# Mutating a helical minibinder against a Lachnospiraceae DUF3168 protein

The target was a DUF3168 domain-containing protein from Lachnospiraceae, possibly a single domain of the full chain.

Target sequence: MKTAEQAIHDCLWKYLAAKLPVYESRPMKDVGYPFGDFEDFSTGYLATKGRALPQITVNLNIWDKHEKRSNVSAICSHLMDYARGLEKAYGYEVSLRISDSTFTINEDRTVTPSIWRGMVSLVFDIL

Starting minibinder, 72 residues: GIEFRSDSEVRRFLRDLRIFVRRLRMILDDPGEYAEIHAEALEASLEYRDLEDFLRYLDRRFDEVVEEVRRR

The predicted pose of the binder on its target:
């Protein structure tokens, strides 16, 4: 069966792949825009004496070209809404940590014309 | 109190409050203690107008409880 990390990955993948090309890591060659990629997954525990709450942290990116900042904003916002409403991932009961989850849109000026990067960080509790 | 703009916001409020209590039960042994914190959260909701601000309070309050338990 899936681990909780894999379950959350697969839900996010399925959601994003319906909207844009998605990759397990940033492509090494030009694949065009828009696209998304997964950066990091970490599994951790919020632990107290004799008890623990499993947590999954996901970092991912949404990229689009210079003229398309609004598309990055929309995809990131809709992803946040999807994640906030996610109650089950393949048999895991999950809930997004609102105060620990965020996105930031940055202009990448290392190329000309510049491109936009939506940096999304999501933290899920496994209940 | 919270100014709900839709039925979906009421459902989100109830869901997230239920989840808050679920989280407390995962880290606290004493039902009296998480019942008190649950009641505290319901009272706190009266001081918020914006649902999102209240939901952020729930996350913050949970983190505070975790730190309190760790210090015991």
């Amino acid at each position: 069966m899936k681990t909780a990390e894999q379950a959350i990955h697969d839900c996010l993948w399925k959601y994003l792949a319906a909207k844009l090309p998605v990759y397990e890591s940033r492509p090494m060659k030009d694949v065009g825009y828009p696209f998304g990629d997964f950066e990091d997954f970490s599994t951790g525990y919020l632990a107290t004496k004799g008890r623990a709450l499993p947590q999954i942290t996901v970092n991912l990116n949404i990229w689009d070209k210079h003229e398309k900042r609004s598309n990055v904003s929309a995809i990131c916002s809709h992803l946040m809404d999807y994640a906030r409403g996610l109650e089950k991932a393949y048999g895991y009961e999950v809930s997004l940590r609102i105060s620990d989850s965020t996105f930031t849109i940055n202009e990448d000026r290392t190329v000309t014309p510049s491109i936009w990067r939506g940096m999304v960080s999501l933290v899920f509790d496994i209940l | 109190g919270i100014e709900f703009r839709s039925d979906s916001e009421v459902r989100r409020f109830l869901r997230d409050l239920r989840i808050f209590v679920r989280r407390l039960r995962m880290i606290l042994d004493d039902p009296g203690e998480y019942a008190e914190i649950h009641a505290e959260a319901l009272e706190a909701s009266l001081e918020y107008r914006d649902l999102e601000d209240f939901l952020r309070y729930l996350d913050r309050r949970f983190d505070e409880v975790v730190e309190e338990v760790r210090r015991r």

The site on the target combined nonpolar side chains (Leu46 and Leu53 in strands, Leu127 at the chain's end) with charged ones, including Arg51, Arg84, Glu87, Glu93, Arg97 and Asp125. The binder faced it with helices 1 and 3. All structures and outcomes here were predicted by computer, and none was tested experimentally. Each step was compared with its parent, the best design up to that point.

## Step 1: Arg23Lys

Arg23Lys came out far behind in the prediction and was dropped. On binder helix 1, Arg23 had formed a salt bridge with target Asp125 and a hydrogen bond with Ser95, close to the like-charged Arg97. Lysine preserved the charge, yet the variant could not be placed reliably. Positive charge alone was apparently insufficient in this parent.

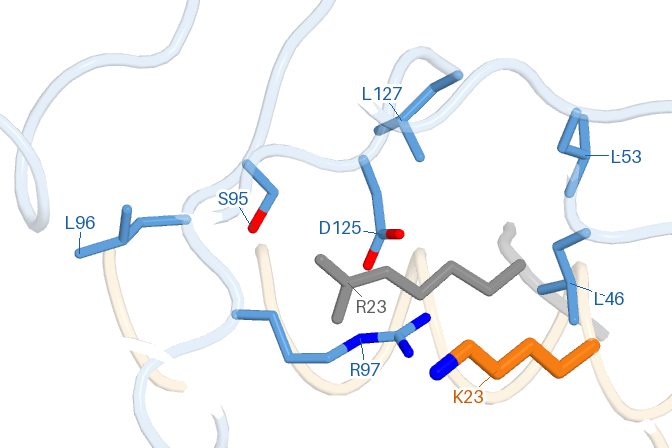
Arg23Lys near target Ser95, Arg97 and Asp125, with the old side chain gray, the new one orange and target residues blue. Each close-up shows one of several predicted models, with close polar atoms joined by dashes; a bond that most other predictions lack is treated as absent in the text.

## Step 2: Phe62Gly

The predicted effect of Phe62Gly was strongly negative, so the parent stayed. The ring on helix 3 had rested against target Leu46 and Leu53, and without it no dependable binding arrangement emerged. Glycine probably both uncovered those leucines and loosened the helix.

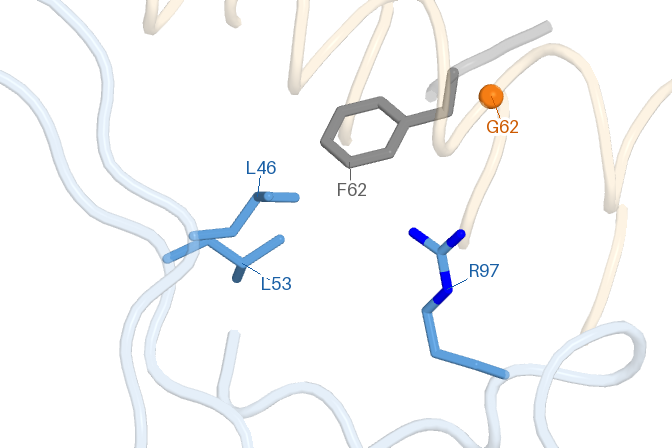
Phe62Gly overlaid on the parent's pose, beside target Leu46 and Leu53.

## Step 3: Ile19Val

With Ile19Val the modelled interface improved, and the variant became the parent. Valine, on helix 1, touched target Ser95 and Leu127 just as isoleucine had, while binder Arg15 gained a hydrogen bond to the backbone of target Val94. Trimming one carbon may have let the helix settle more comfortably.

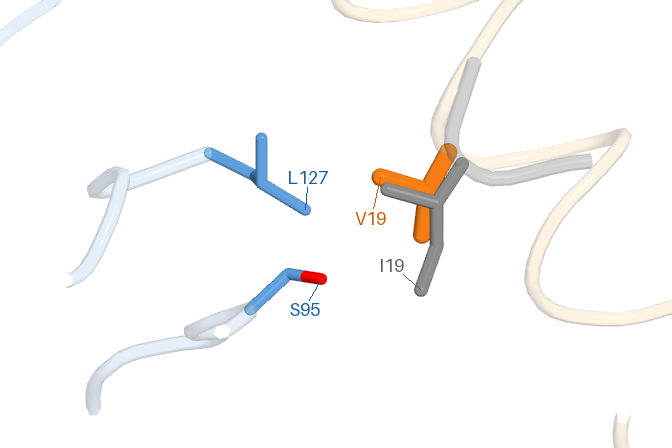
Ile19Val with target Ser95 and Leu127.

## Step 4: Asp59Leu

Asp59Leu made the modelled interface deteriorate sharply and was discarded. From helix 3, Asp59 had hydrogen-bonded to the backbone of target Ile98 and Ser99 and to the Ser99 side chain. Leucine is similar in size but has no side-chain oxygens to accept such bonds, which likely explains why the binder's placement became uncertain.

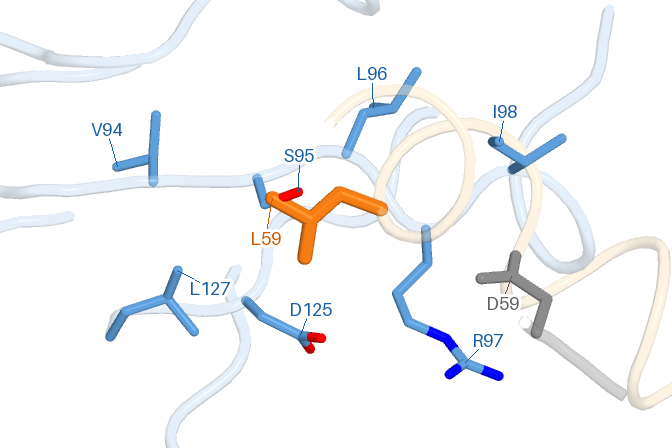
Asp59Leu superimposed on the parent's pose, near target Arg97 and Ile98.

## Step 5: Leu55Ser

Leu55Ser came out ahead in the prediction and was carried forward alongside Val19. The helix 3 leucine had only grazed target Arg84 and Ile98, whereas serine hydrogen-bonded to Arg84. Binder Asp16 also gained a salt bridge with Arg84, and binder Met26 a backbone hydrogen bond to target Arg51, although Arg23 lost its bond to target Ser95. A small polar residue seemed a better neighbour for Arg84 than a greasy one.

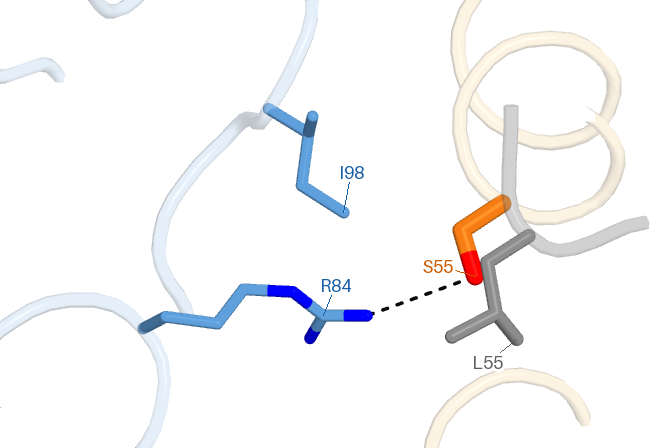
Leu55Ser with target Arg84 and Ile98.

## Step 6: Arg23Glu

Arg23Glu had a large negative predicted effect and was not kept. Arginine had still been paired with target Asp125, and the mutant gave no trustworthy complex. Although glutamate might have suited the nearby target Arg97, it presumably turned the attraction to Asp125 into repulsion.

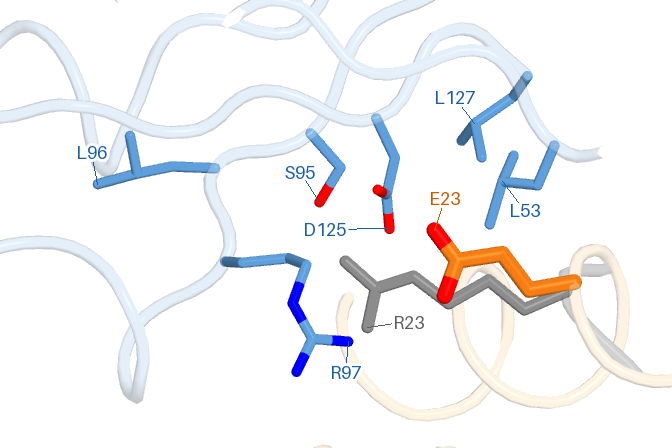
Arg23Glu overlaid on the parent's pose, near target Arg97 and Asp125.

## Step 7: Arg60Thr

Arg60Thr left the prediction essentially level, and the parent was retained. Arg60 on helix 3 had made no lasting contact with the target, and threonine merely brushed target Ser99. Binder Met26 lost its backbone bond to target Arg51 at no evident cost. Position 60 appeared peripheral.

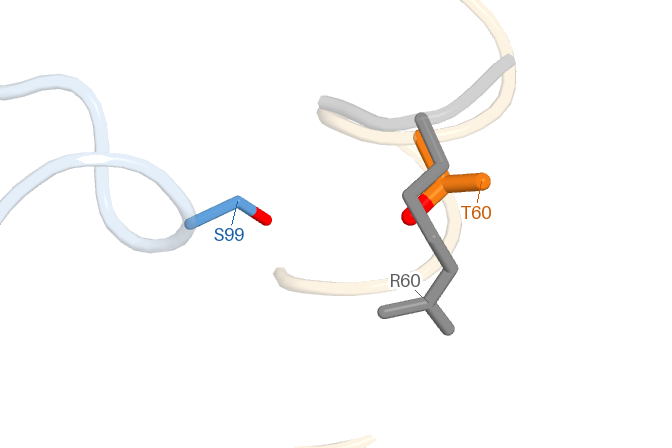
Arg60Thr beside target Ser99.

## Step 8: Arg22Asn and Asp59Ser

Together, Arg22Asn and Asp59Ser fell far behind in the prediction, and neither was kept. On helix 1, Arg22 had formed a salt bridge with target Glu93 and lain against Leu127, bonding to its backbone. Asp59 had held target Ile98 and Ser99. The shorter, neutral replacements probably could not maintain these links, but the variant had no reliable placement, and the two effects could not be separated.

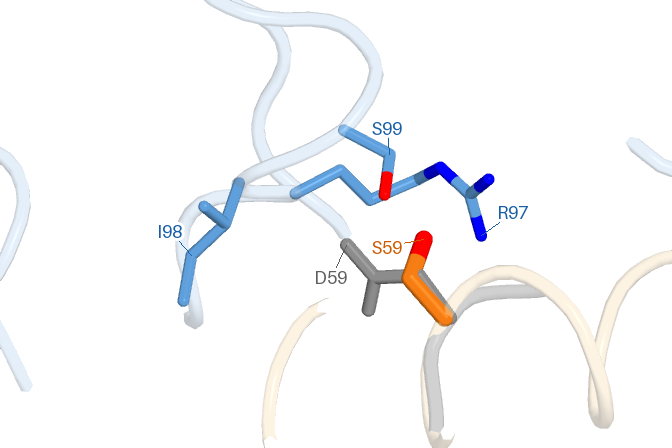
Asp59Ser superimposed on the parent's pose, with target Arg97, Ile98 and Ser99.

## Step 9: Asp16Trp

The modelled interface deteriorated greatly with Asp16Trp, which was set aside. Tryptophan on helix 1 reached target Ile98 but gave up the aspartate's salt bridge with Arg84. Binder Arg12 and Ser55 lost their packing and hydrogen bond with Arg84 too, suggesting that the bulky ring disrupted a polar network worth more than the new nonpolar contact.

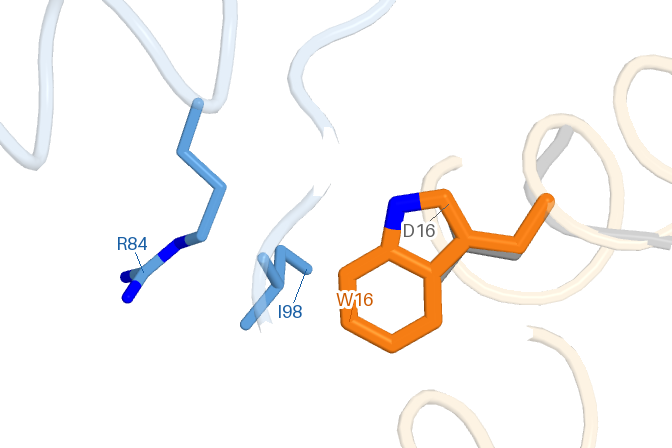
Asp16Trp with target Arg84 and Ile98.

## Step 10: Val19Glu and Ile27Ser

The predicted effect of Val19Glu with Ile27Ser was strongly negative, and both were dropped. On helix 1, Val19 had sat against target Ser95 and Leu127, and Ile27 against Thr48. With polar residues at both positions, the binder found no convincing orientation. Either a charge beside Leu127 or lost packing at Thr48 could have contributed.

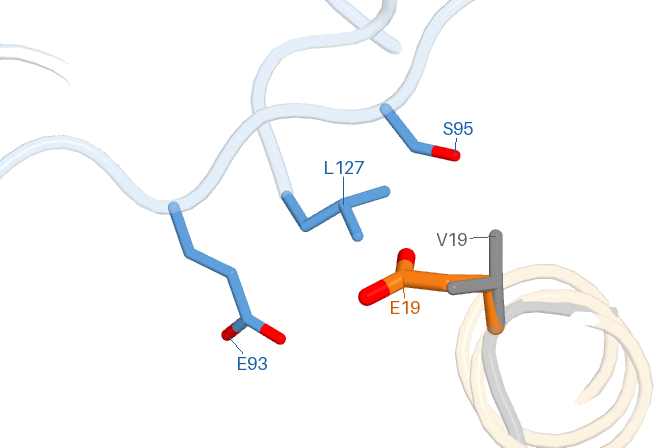
Val19Glu overlaid on the parent's pose, near target Glu93, Ser95 and Leu127.

## Step 11: Asp63Trp

Asp63Trp came out behind in the prediction, leaving the parent in place. This helix 3 position traded a salt bridge with target Arg97 for packing against Leu46, while binder Arg23 gained hydrogen bonds to target Ser95. Those gains apparently did not make up for the lost charge pair.

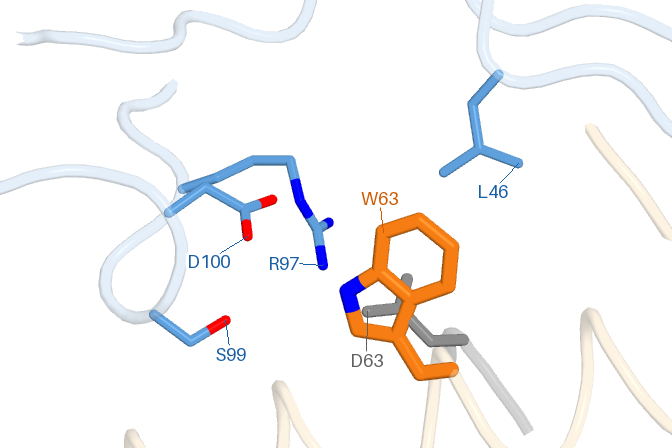
Asp63Trp with target Leu46 and Arg97.

## Step 12: Arg23Thr

With Arg23Thr the modelled interface deteriorated severely, so arginine stayed. The complex was too uncertain for new contacts to be read. Threonine is short and neutral, and probably could not replace the arginine's reach to target Asp125.

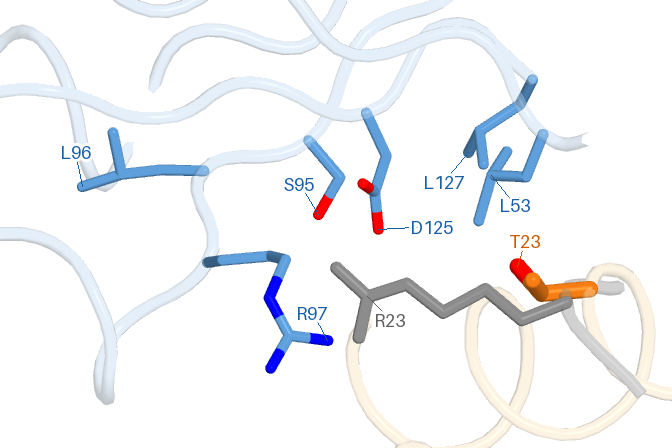
Arg23Thr superimposed on the parent's pose, near target Leu53 and Asp125.

## Step 13: Arg23Tyr

Arg23Tyr finished far behind the parent in the prediction and was discarded. Tyrosine offered more length than threonine but no charge for the salt bridge with target Asp125. Again no dependable arrangement appeared, suggesting that reach alone was not enough.

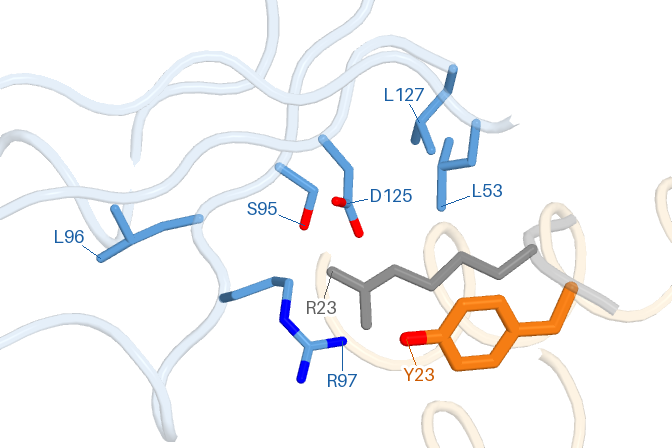
Arg23Tyr overlaid on the parent's pose, near target Arg97, Asp125 and Leu127.

## Step 14: Ile27Trp and Arg56Lys

Combining Ile27Trp and Arg56Lys had a negative predicted effect, and the pair was not retained. Tryptophan extended the isoleucine's contact with target Thr48 to Leu46 and Ala47. On helix 3, lysine pressed against target Ile98 and Ser99, which arginine had only skimmed. Binder Val69, however, lost contact with Thr48. The large ring may have crowded that end of the interface, though neither mutation was tested alone.

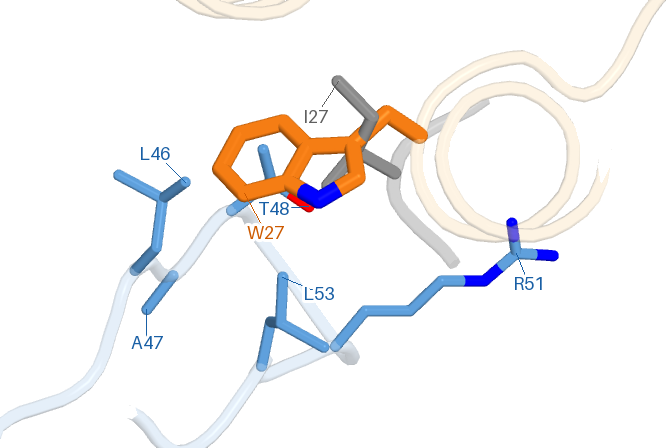
Ile27Trp with target Leu46, Ala47 and Thr48.

## Step 15: Asp16Tyr and Arg60Asn

The modelled interface deteriorated with Asp16Tyr and Arg60Asn, and the parent stood. Like tryptophan, Tyr16 exchanged the salt bridge with target Arg84 for contact with Ile98, and binder Arg12 and Ser55 again lost their hold on Arg84. Asn60 scarcely reached target Ser99. Binder Arg23, Glu52 and Arg56 gained packing against target Asp125, Arg84 and Ser99, respectively. The resemblance to step 9 suggested a disturbed Arg84 network, without ruling out a contribution from Asn60.

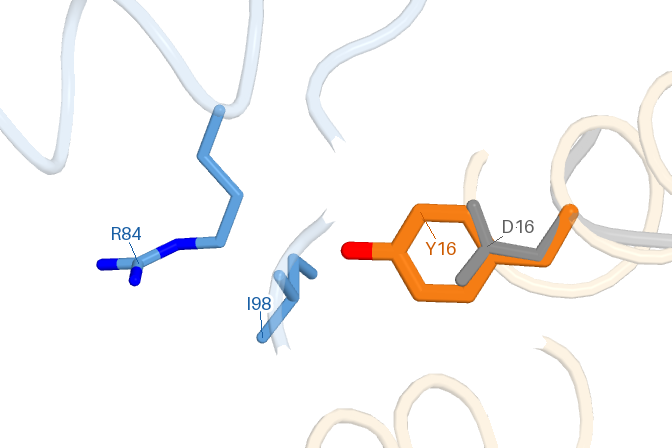
Asp16Tyr with target Arg84 and Ile98.

## Step 16: Arg23Trp

The predicted effect of Arg23Trp was heavily negative, and it was dropped. The mutation removed the charged partner of target Asp125, and the binder could not be positioned with confidence. A rigid, neutral ring seemed poorly suited to this spot despite the leucines nearby.

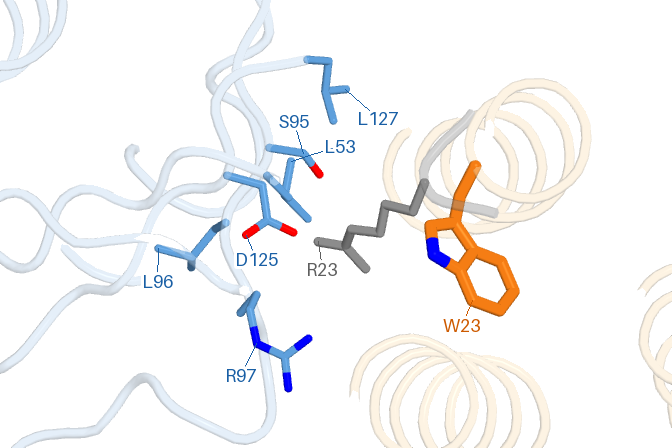
Arg23Trp superimposed on the parent's pose, near target Leu53, Asp125 and Leu127.

## Step 17: Ser8Arg and Arg23Lys

Ser8Arg with Arg23Lys came out far ahead in the prediction, and both were kept. Ser8, early in helix 1, had lacked a stable target contact, whereas Arg8 formed a salt bridge with target Asp81. Binder Arg12 joined in, pairing with Asp81 and hydrogen-bonding to its backbone. Lys23 preserved the salt bridge with target Asp125, still near Arg97, and nestled against Leu53, Asp125 and Leu127. Binder Ile27 lost its contact with target Thr48.

Arg23Lys had fared very poorly in step 1, in a binder without Arg8, Val19 or Ser55. Extra anchoring elsewhere may have allowed lysine to fit, but the gain could not be assigned to either mutation alone.

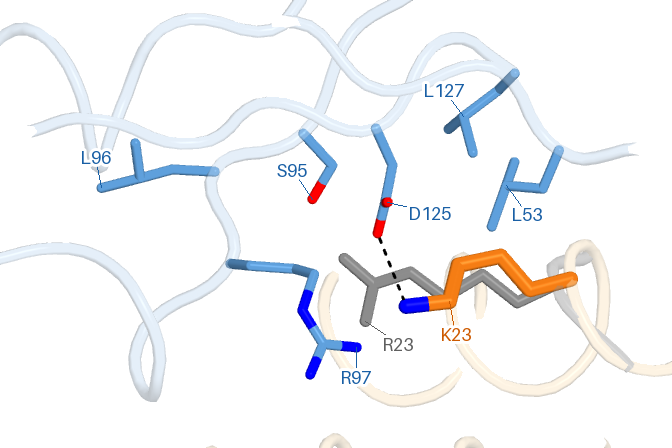
Arg23Lys with target Leu53, Arg97, Asp125 and Leu127.

## The design with Ser8Arg, Ile19Val, Arg23Lys and Leu55Ser

The step 17 variant ranked highest in the series. It came out far ahead of the start in the prediction, with a confidently modelled interface.

Final sequence: GIEFRSDREVRRFLRDLRVFVRKLRMILDDPGEYAEIHAEALEASLEYRDLEDFSRYLDRRFDEVVEEVRRR

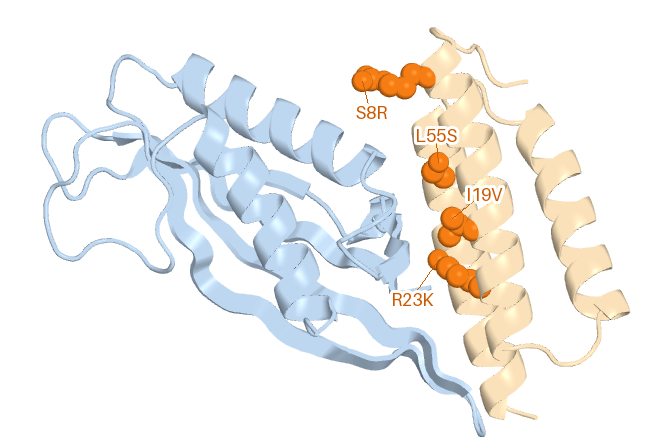
The whole final complex, with the target pale blue, the binder pale orange and the side chains that differ from the start as orange spheres.

## What this target wants from a binder

The predictions favored a nonpolar core bordered by matched charges. In the core, binder Phe62, Val66 and Met26 covered target Leu46, Leu53 and Leu127, and position 19 did better with compact valine than with isoleucine.

Along binder helix 1, the best model placed positive side chains opposite the target's acids: Arg8 and Arg12 at Asp81, Arg15 at Glu87, Arg22 at Glu93 and Lys23 at Asp125. Position 23 called for a long, positive side chain, with lysine succeeding only alongside other mutations. The target's arginines took acidic or small polar partners: binder Asp16, Glu52 and Ser55 at Arg84, Asp29 at Arg51 and Asp63 at Arg97. Binder Asp59 supplied hydrogen bonds to target Ile98 and Ser99, while position 60 seemed to matter little.

The predictions disfavored glycine at binder position 62, leucine at 59, neutral or acidic residues at 23, and aromatic rings in place of the aspartates at 16 and 63. Paired changes at 19 and 27, 22 and 59, and 27 and 56 also fell behind. Across the series, added bulk often made new contacts but did not improve predicted binding when it displaced a salt bridge or existing packing.